# Designing an antibody against an alpha-amylase C-terminal domain

Our target is the alpha-amylase/branching enzyme C-terminal all beta domain-containing protein from Bacteroidota.

Target sequence: MDEANKTIAFERNHLIFVFNFHPSNSIPGYKFPVPRSGAYRLILNSDDLAFGGHGRIDPNTTYISKNDGSGNKLSIYNTNRTAQVFERMV

Starting antibody Fv, with each chain numbered sequentially: VH: QVQLVQSGSEVKKPGASVKVSCKASGYTFSIHVISWVRQAPGQGLEWMGWILLFFGLTKYGNNLQGRVTVTTDTSTATAYMEVRSLTSDDTAVYYCARSSPYGRALSLDVWGQGTLVTVSS VL: DVVMTQSPLSLPVTLGQPASISCRSSQSLLYFKGNNYLNWFQQRPGQSPRRLIYKASNRASGVPDRFSGSGSGTTFTLKISRVEAEDVGIYYCMQLLQAQLTFGQGTKVEIK

The two are predicted to dock like this:
Amino acid sequence: MDEANKTIAFERNHLIFVFNFHPSNSIPGYKFPVPRSGAYRLILNSDDLAFGGHGRIDPNTTYISKNDGSGNKLSIYNTNRTAQVFERMV
Amino acid sequence: QVQLVQSGSEVKKPGASVKVSCKASGYTFSIHVISWVRQAPGQGLEWMGWILLFFGLTKYGNNLQGRVTVTTDTSTATAYMEVRSLTSDDTAVYYCARSSPYGRALSLDVWGQGTLVTVSS
Amino acid sequence: DVVMTQSPLSLPVTLGQPASISCRSSQSLLYFKGNNYLNWFQQRPGQSPRRLIYKASNRASGVPDRFSGSGSGTTFTLKISRVEAEDVGIYYCMQLLQAQLTFGQGTKVEIK
């Protein structure tokens, strides 16, 4: 958890969960570790227009992990007051 | 294979309620959206609402006047739709439909077989 | 609410001939990366609807290549290049960009 930015990223049951609880601060280029290299896709997003959100994230974006020597990372737009769920593409 | 199997047809009197079930199989229930769509005899499709269990979110069609409630039971992978205060205008085939988690969540890619609800005195 | 308007509402067609169905939305359905959030559904007599086309132009799995979708923004077209007997039914467009999902009125395709 990043308390200053009110963000959490974690894995459970092969899904990647990313939360931003901050009332106003969105983070472009938010980096977080993922367990395996590869392509990831956004499968759920509370910011989606269909859910009454602001629609700030392209639902069709493919996210490619980068290994920086300390592990595989993703970089996303972590919008304020939202939850995003990612799944590795096989 | 992904399947949605709905409960059987029902006959109801005006003023009663009806609860239609939609049992899902072949996919991860909690991260998909289930939508409900109805079709009155000889009429087009009318979206009624959806539920997304994972975020605890629901949305209903603006024209339903608060008479519809959608719920889920994750232990049985079953979605439910209840319509209260039935009138003859609620006579329709009621469908559940799933949205794929990939791309846009509300794609309606798999449909149940439909449940006929007849409201008559 | 986004209003979806189909034309024609009734479309009698001779077997083997093309069919074309129009759908117009009251708002643009264009979103990120040029994607249009418009689906087409087919409902054969006595059956549930099935998805034919997603994001305006992509055929769903198992849909024959005689079906094609086109258009962008507010105007969309579903074409059947050669109508077969099994294509009888009602065709609906639906927008899925905004939270209140809305369908067109339906176009009934029948063989004359």
């Amino acid at each position: 958890m990043d308390e200053a930015n009110k963000t959490i990223a974690f894995e459970r049951n092969h899904l990647i969960f990313v939360f931003n609880f901050h009332p106003s601060n969105s983070i472009p280029g938010y980096k977080f570790p993922v367990p395996r290299s590869g392509a990831y896709r956004l499968i759920l997003n509370s910011d989606d227009l269909a859910f009454g959100g602001h629609g700030r994230i392209d639902p069709n974006t493919t996210y490619i992990s980068k290994n920086d020597g300390s592990g595989n990372k993703l970089s996303i737009y972590n919008t304020n007051r939202t939850a995003q769920v990612f799944e590795r593409m096989v | 294979q992904v399947q949605l199997v709905q409960s059987g047809s029902e006959v109801k009197k005006p003023g009663a309620s009806v609860k239609v079930s939609c049992k899902a199989s072949g996919y991860t229930f909690s991260i998909h959206v289930i939508s409900w769509v109805r079709q009155a005899p000889g009429q087009g499709l009318e979206w009624m609402g959806w539920i997304l269990l994972f975020f605890g979110l629901t949305k209903y069609g603006n024209n339903l006047q608060g008479r519809v409630t959608v719920t889920t039971d994750t232990s049985t992978a079953t979605a439910y739709m209840e319509v209260r205060s039935l009138t003859s205008d609620d006579t329709a085939v009621y469908y559940c439909a799933r949205s794929s988690p990939y791309g846009r969540a509300l794609s309606l890619d798999v449909w149940g077989q439909g449940t006929l609800v007849t409201v008559s005195s | 609410d986004v209003v979806m308007t189909q034309s024609p509402l009734s479309l009698p067609v001779t077997l083997g001939q093309p069919a074309s169905i129009s759908c117009r939305s009251s708002q643009s359905l264009l979103y990120f990366k040029g994607n249009n959030y418009l689906n087409w559904f087919q409902q054969r007599p006595g059956q549930s609807p099935r998805r034919l086309i997603y994001k305006a132009s992509n055929r769903a799995s198992g849909v024959p290549d005689r079906f094609s979708g086109s258009g962008s923004g507010t105007t969309f077209t579903l074409k059947i290049s050669r109508v077969e007997a099994e294509d009888v039914g009602i065709y609906y467009c639906m927008q899925l960009l905004q939270a209140q999902l809305t369908f067109g009125q339906g176009t009934k395709v029948e063989i004359k």

Every structure and outcome here comes from a prediction model, and real binding may differ.

## The strands and the Gly55–Asn60 loop

We begin with two heavy-chain substitutions, threonine 28 to arginine and phenylalanine 54 to valine. Thr28 has no steady partner, while Phe54 rests on the target's Phe17.

The calculation favors this mutant, so it becomes the parent. Arg28 reaches the target's Leu15 and forms a salt bridge with Glu87, while Val54 touches Phe17 and Leu44. Either the charge pair or the smaller side chain could help.

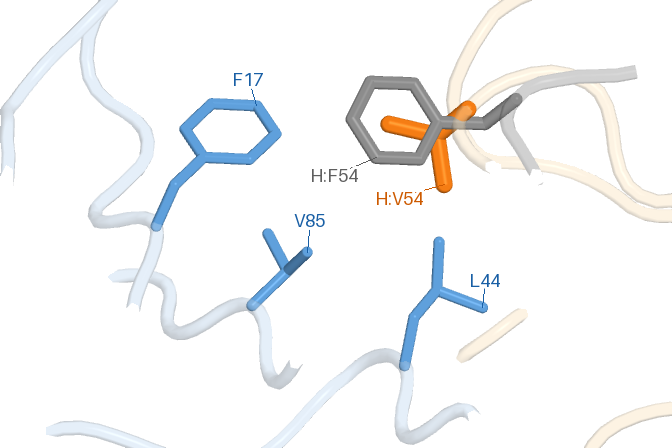
Heavy-chain phenylalanine 54 to valine beside target Phe17, Leu44 and Val85, with the old side chain gray, the new one orange and the target blue. Only one of the repeated predictions is pictured each time, with dashes for its possible hydrogen bonds; the description keeps to bonds found in a majority of the models.

Next come heavy-chain arginine 28 to isoleucine and light-chain phenylalanine 32 to tyrosine. Arg28 holds the target's Leu15 and Glu87, and Phe32 lies against Ile57 and Asp58.

The modelled interaction gets weaker. Tyr32 adds a hydrogen bond to the target's Gly55 backbone, but Ile28 finds no partner and heavy-chain Val54 loses its contacts. Giving up the salt bridge is a plausible cost.

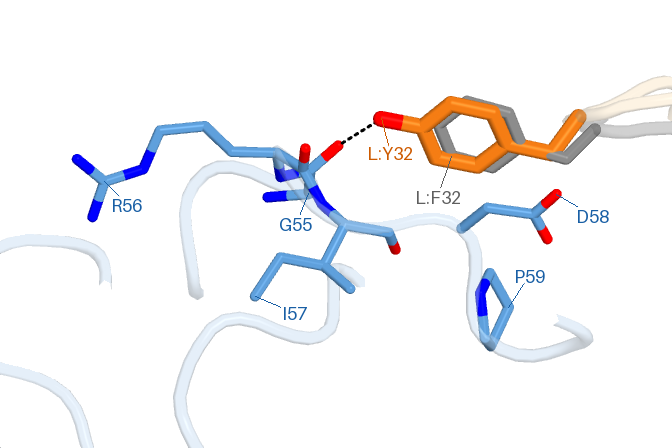
Light-chain phenylalanine 32 to tyrosine beside the target's Gly55–Pro59 loop.

Now we change light-chain tyrosine 31 to valine and asparagine 35 to alanine. Tyr31 touches the target's Leu49 and Pro59 and hydrogen-bonds to the Gly55 backbone; Asn35 grazes Asn60.

This mutant underperforms in silico. Neither new residue holds the target, and light-chain Tyr37 loses its bond to Asn60. Valine probably lacks the reach to replace the ring.

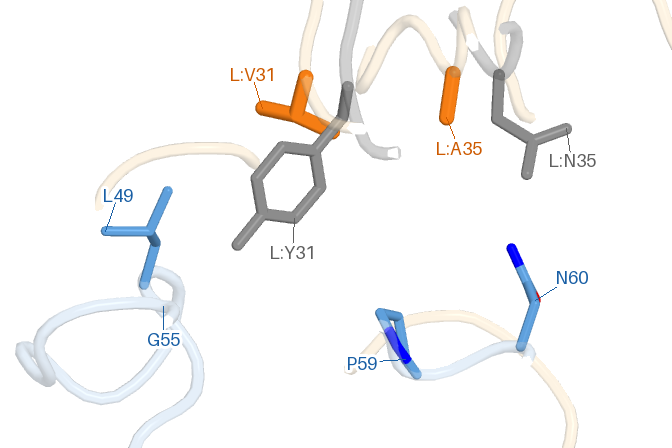
Light-chain tyrosine 31 to valine and asparagine 35 to alanine near target Leu49, Gly55, Pro59 and Asn60.

Consider heavy-chain leucine 57 to methionine with light-chain tyrosine 37 to glutamine. Leu57 only brushes the target's Ser46, while Tyr37 hydrogen-bonds to Asn60.

The mutant is predicted to bind more tightly, and we carry both substitutions forward. Met57 settles against Ser46, Gln37 makes no steady contact, and light-chain Tyr31 switches its hydrogen bond from the target's Gly55 to Asp48. Methionine's flexible reach or that rearrangement may explain the gain.

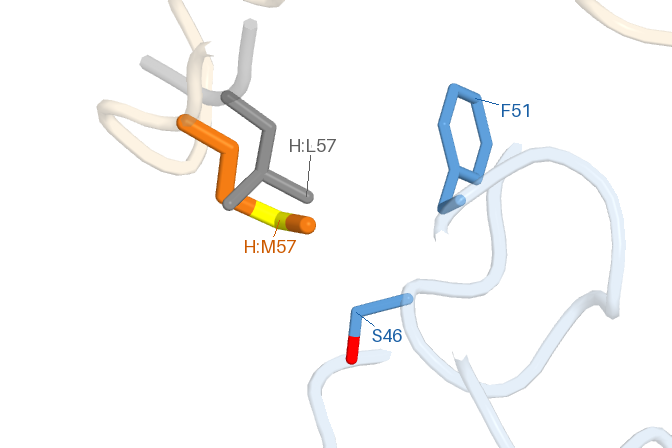
Heavy-chain leucine 57 to methionine near target Ser46 and Phe51.

In the light chain, we try tyrosine 31 to arginine and lysine 55 to asparagine. Tyr31 now spans the target's Asp48, Leu49 and Pro59, whereas Lys55 hardly reaches Asn60.

By the model, this mutant is less likely to bind, and the parent stays. Arg31 keeps Leu49 and bonds to the Gly55 backbone but misses Asp48 and Pro59; Asn55 has no partner. Heavy-chain Arg104 also loses its salt bridge to Asp48. Length alone seems a poor replacement for tyrosine's ring and hydroxyl.

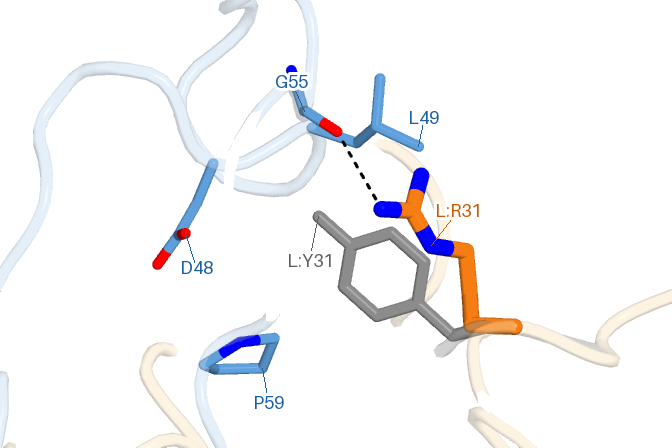
Light-chain tyrosine 31 to arginine among target Asp48, Leu49, Gly55 and Pro59.

The next mutant combines heavy-chain arginine 104 to phenylalanine with light-chain phenylalanine 32 to lysine and alanine 99 to phenylalanine. On the target, Arg104 pairs with Asp48, Phe32 covers Gly55 and Ile57 through Pro59, and Ala99 shares a backbone hydrogen bond with Leu49.

The calculation strongly disfavors it. Phe104 touches Pro59, Lys32 bonds to the Gly55 backbone but leaves Pro59, and Phe99 loses the backbone bond. Asp48 loses both heavy-chain Arg104 and light-chain Tyr31 as partners, a likely part of the damage.

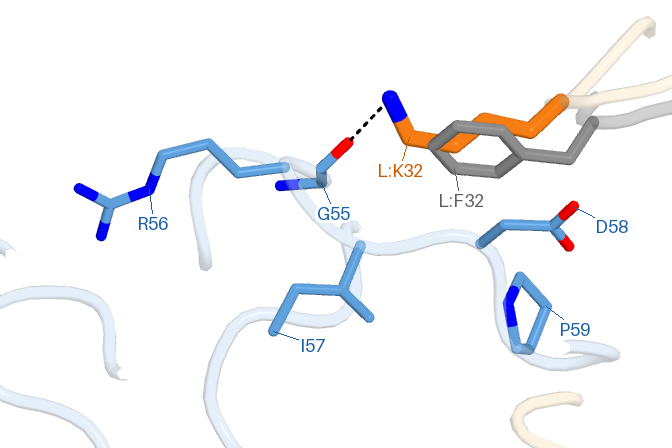
Light-chain phenylalanine 32 to lysine along target Gly55–Pro59.

Here we pair light-chain phenylalanine 32 to tyrosine with leucine 97 to glutamate. Phe32 lies along that same target loop, and Leu97 leans on Leu49.

The modelled interaction is about unchanged, so we keep the parent. Tyr32 bonds to the Gly55 backbone, but Glu97 makes only glancing contact and light-chain Tyr31 lets go of Asp48. Gains and losses may cancel.

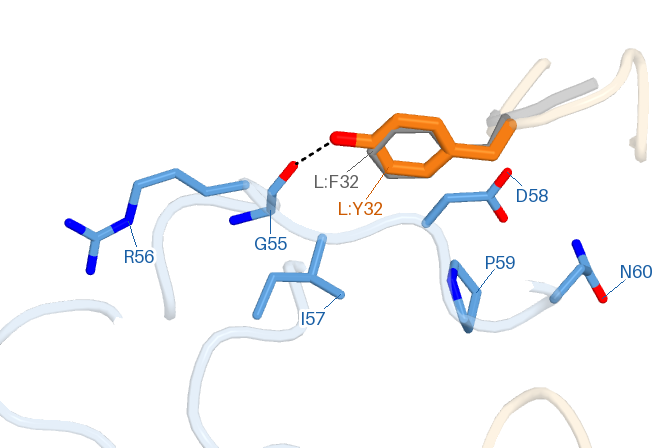
Light-chain phenylalanine 32 to tyrosine beside target Gly55–Asn60.

Staying in the light chain, we change lysine 33 to serine and leucine 96 to asparagine. Lys33 forms a salt bridge with the target's Asp58, and Leu96 skims Ala50.

This mutant outperforms the parent in silico and replaces it. Ser33 hydrogen-bonds to Asp58 and Asn60, Asn96 remains peripheral, and heavy-chain Leu106 gains contact with the target's Phe51. A short polar side chain may suit this loop better than a mobile lysine, though the substitutions are not tested separately.

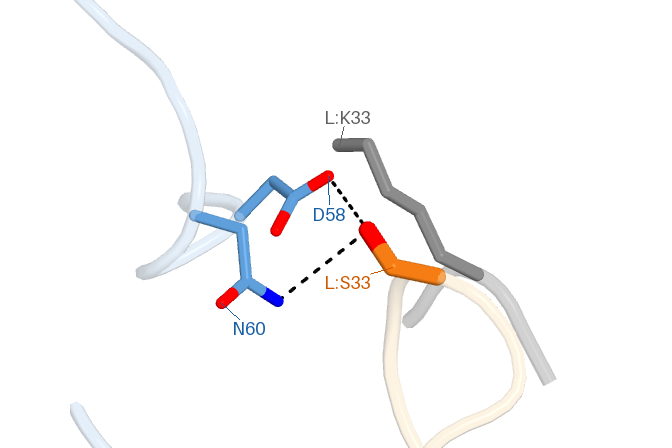
Light-chain lysine 33 to serine with target Asp58 and Asn60.

## Around Arg41, Leu44 and Phe51

We turn to heavy-chain tyrosine 102 to phenylalanine and light-chain leucine 97 to isoleucine. Tyr102 rests on the target's Arg41; Leu97 touches Leu49 and shares a backbone hydrogen bond with Ala50.

Predicted binding is weaker. Phe102 keeps Arg41 and adds Ile43, while Ile97 loosens and loses the backbone bond. Either that loosening or the missing hydroxyl could be responsible.

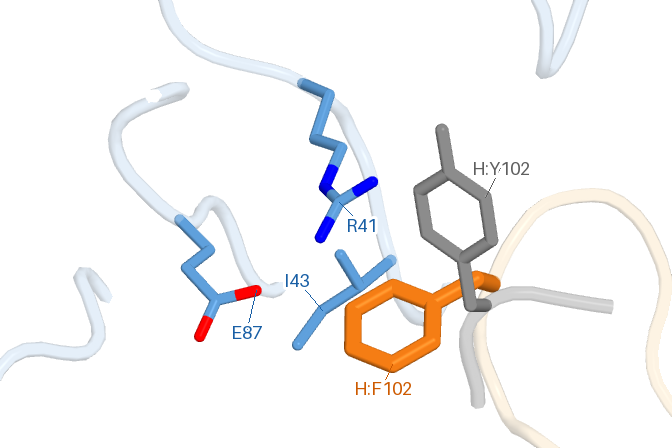
Heavy-chain tyrosine 102 to phenylalanine near target Arg41, Ile43 and Glu87.

What about heavy-chain leucine 52 to histidine with light-chain leucine 97 to tyrosine? Leu52 sits against the target's Leu44 and Phe51, and Leu97 holds Leu49 and Ala50.

The mutant is disfavored by the calculation. His52 keeps both contacts and bonds to the Ile43 backbone, but neighboring contacts reshuffle, and Tyr97 retains only Leu49. A polar ring may be uncomfortable on this hydrophobic patch.

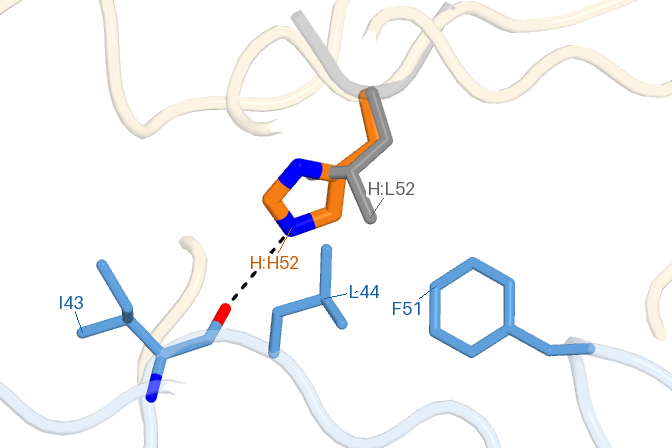
Heavy-chain leucine 52 to histidine near target Ile43, Leu44 and Phe51, with the old binder overlaid on the new pose.

Now take heavy-chain arginine 104 to lysine and light-chain tyrosine 31 to tryptophan. In this parent, Arg104 only grazes the target's Asp48. Tyr31 touches Asp48, Leu49 and Pro59, hydrogen-bonding to Asp48 and the Leu49 backbone.

The model finds this mutant less likely to bind. Lys104 has no steady partner, and Trp31 stays against Asp48 and Pro59 without those hydrogen bonds. Aromatic bulk alone appears insufficient.

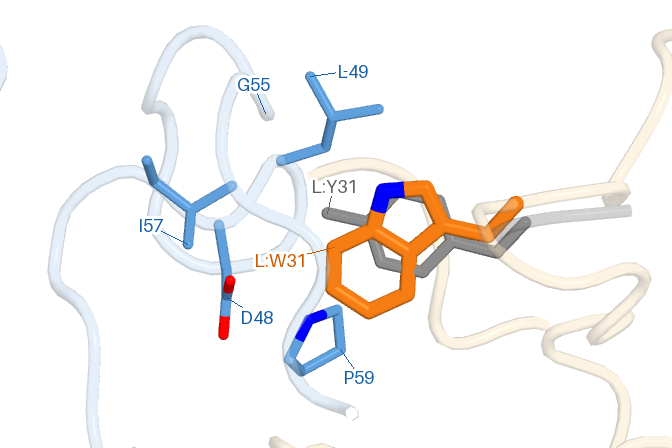
Light-chain tyrosine 31 to tryptophan among target Asp48, Leu49, Gly55, Ile57 and Pro59.

We next combine heavy-chain leucine 52 to proline and tyrosine 102 to glutamate with light-chain alanine 99 to proline. The old residues meet the target at Leu44 and Phe51, at Arg41, and at the Leu49 backbone, respectively.

The modelled interaction gets much weaker. Both prolines make only faint contact, and Glu102 fails to pair with Arg41. Proline has no backbone NH to donate and may distort these loops.

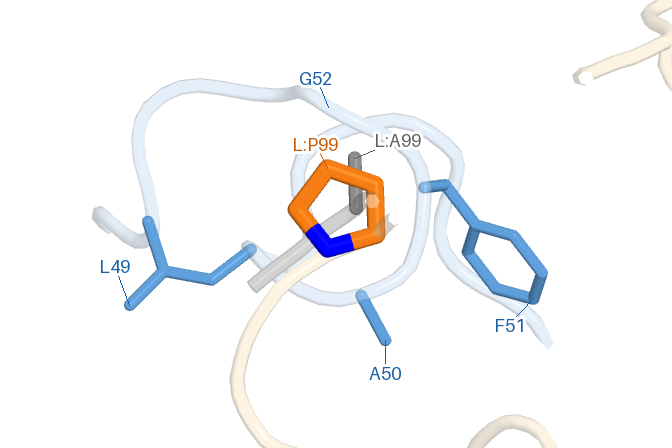
Light-chain alanine 99 to proline beside target Leu49, Ala50, Phe51 and Gly52.

Then come heavy-chain leucine 106 to valine and light-chain leucine 97 to methionine. Leu106 covers the target's Ala50 and Phe51, beside Leu97 on Leu49 and Ala50.

The calculation sees little difference, and the parent stands. Both new residues merely brush the target. The contacts do not explain why that costs so little.

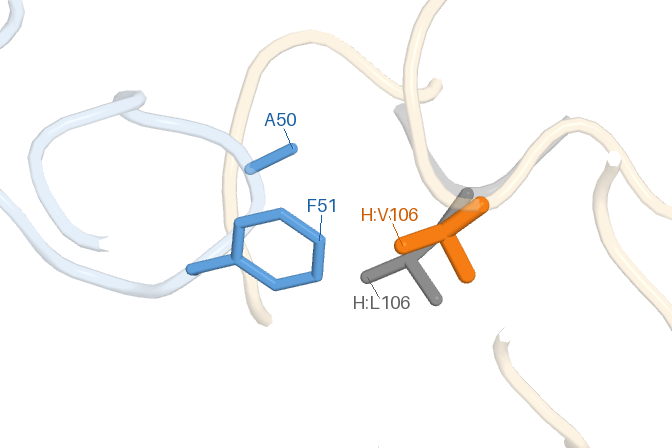
Heavy-chain leucine 106 to valine near target Ala50 and Phe51.

## The Asp48–Phe51 stretch and its neighbors

This mutant changes heavy-chain arginine 104 to leucine and light-chain phenylalanine 32 to leucine. Arg104 sits loosely by the target's Asp48, and Phe32 lies over Gly55 and Ile57 through Pro59.

It is predicted to bind far more weakly. Leu104 has no steady contact, Leu32 misses Gly55, and light-chain Tyr31 and Ala99 loosen around Asp48 and Leu49. Charge near Asp48 and a broad ring on the loop may both matter, though these losses look modest for such a drop.

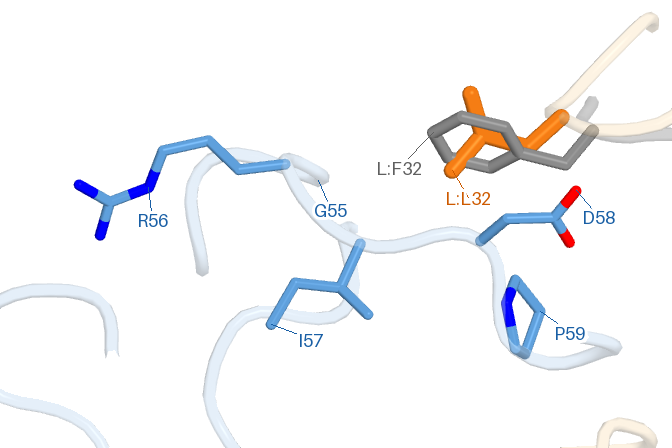
Light-chain phenylalanine 32 to leucine along target Gly55–Pro59.

Next, heavy-chain valine 33 to tyrosine and methionine 57 to isoleucine join light-chain phenylalanine 32 to tyrosine. Val33 touches the target's Phe51, Met57 touches Ser46, and Phe32 covers the Gly55–Pro59 loop.

The mutant underperforms badly in silico. Tyr32 gains hydrogen bonds to the loop's backbone, yet Tyr33 and Ile57 hardly engage, and other heavy-chain contacts with Leu15, Leu44 and Ser46 disappear. A large ring at position 33 may crowd the interface.

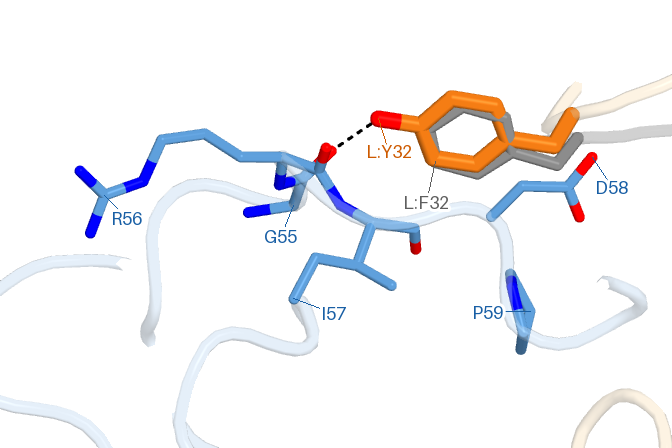
Light-chain phenylalanine 32 to tyrosine against target Gly55–Pro59.

Now we make heavy-chain proline 101 to leucine and leucine 106 to tyrosine, plus light-chain leucine 97 to proline. On the target, Pro101 meets Ile43 and Leu44, Leu106 meets Ala50 and Phe51, and Leu97 holds Leu49 and Ala50.

By the model, binding becomes much less likely. Tyr106 extends to Asp48, but Leu101 and Pro97 make only slight contact, and light-chain Tyr31 loses its bond to the Leu49 backbone. Removing one proline and adding another may reshape both loops.

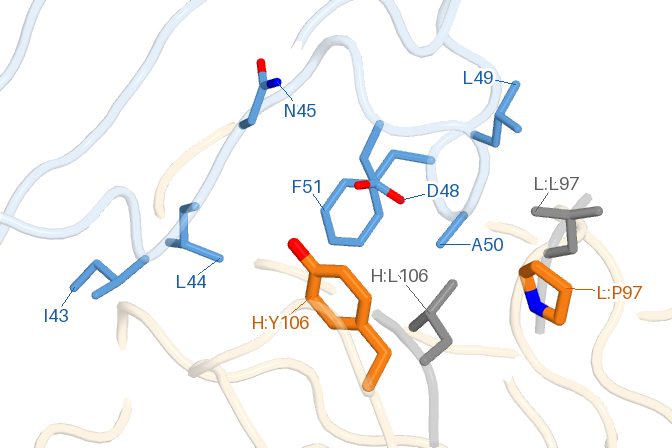
Heavy-chain leucine 106 to tyrosine and light-chain leucine 97 to proline near target Ile43–Asn45 and Asp48–Phe51.

We also try light-chain phenylalanine 32 to tyrosine with leucine 97 to isoleucine. Phe32 again starts on the target's Gly55–Pro59 loop, and Leu97 on Leu49 and Ala50.

Predicted binding holds roughly level, and the parent remains. Tyr32 bonds to the Gly55 backbone while Ile97 loosens. Unless these effects cancel, Ile97 is tolerated, which points to heavy-chain Tyr102's hydroxyl as the likelier loss in the earlier Phe102 mutant.

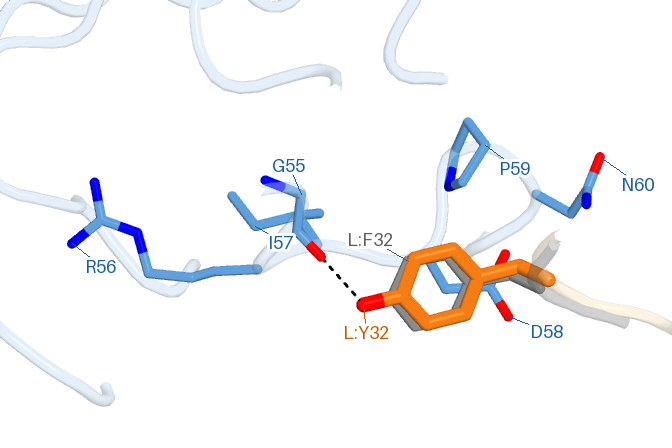
Light-chain phenylalanine 32 to tyrosine alongside target Gly55–Asn60.

In the heavy chain, we change valine 33 to threonine, threonine 58 to lysine and alanine 105 to valine. Val33 touches the target's Phe51, Thr58 has no steady partner, and Ala105 grazes Ala50.

The modelled interaction gets stronger, and we keep all three. Val105 now rests on Phe51 as Thr33 eases away, Lys58 makes no steady contact, and heavy-chain Ile31 regains Leu44. Better hydrophobic filling beside Phe51 may outweigh the hydrogen bonds lost by light-chain Ser33 and Ala99.

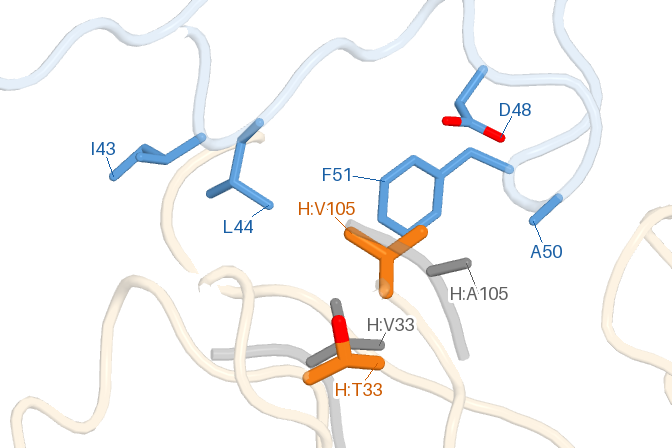
Heavy-chain alanine 105 to valine and valine 33 to threonine near target Ile43, Leu44, Asp48, Ala50 and Phe51.

## The whole interface

That mutant is the best overall, with a confidently modelled interface and far stronger predicted binding than the starting antibody.

Final sequence: VH: QVQLVQSGSEVKKPGASVKVSCKASGYRFSIHTISWVRQAPGQGLEWMGWILLVFGMKKYGNNLQGRVTVTTDTSTATAYMEVRSLTSDDTAVYYCARSSPYGRVLSLDVWGQGTLVTVSS VL: DVVMTQSPLSLPVTLGQPASISCRSSQSLLYFSGNNQLNWFQQRPGQSPRRLIYKASNRASGVPDRFSGSGSGTTFTLKISRVEAEDVGIYYCMQNLQAQLTFGQGTKVEIK

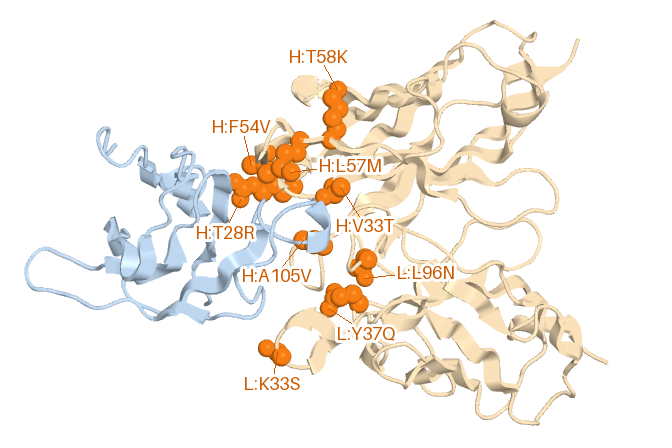
The final complex, with the target pale blue, the binder pale orange and side chains that differ from the start as orange spheres.

So what does this target want? The predictions favor hydrophobic cover for its Leu44 and Phe51, supplied by heavy-chain Ile31, Trp50, Leu52, Phe55, Pro101, Val105 and Leu106. Nearby, heavy-chain Val54 meets Phe17, Met57 meets Ser46, and Arg28 rests on Leu15, though its salt bridge does not persist.

At the polar sites, they favor heavy-chain Tyr102 lying on the target's Arg41 and hydrogen-bonding to Glu87, with heavy-chain Arg104 and light-chain Tyr31 sharing Asp48. The Gly55–Pro59 loop suits phenylalanine or tyrosine at light-chain 32 and a small hydrogen-bonding residue at 33. Light-chain 97 is more forgiving.

Because substitutions come in groups, individual credit stays uncertain. Still, the predictions argue against replacing light-chain Tyr31 or heavy-chain Arg104, putting new prolines in the contact loops, placing a large ring at heavy-chain 33, or giving up a snug hydrophobic fit for an extra hydrogen bond.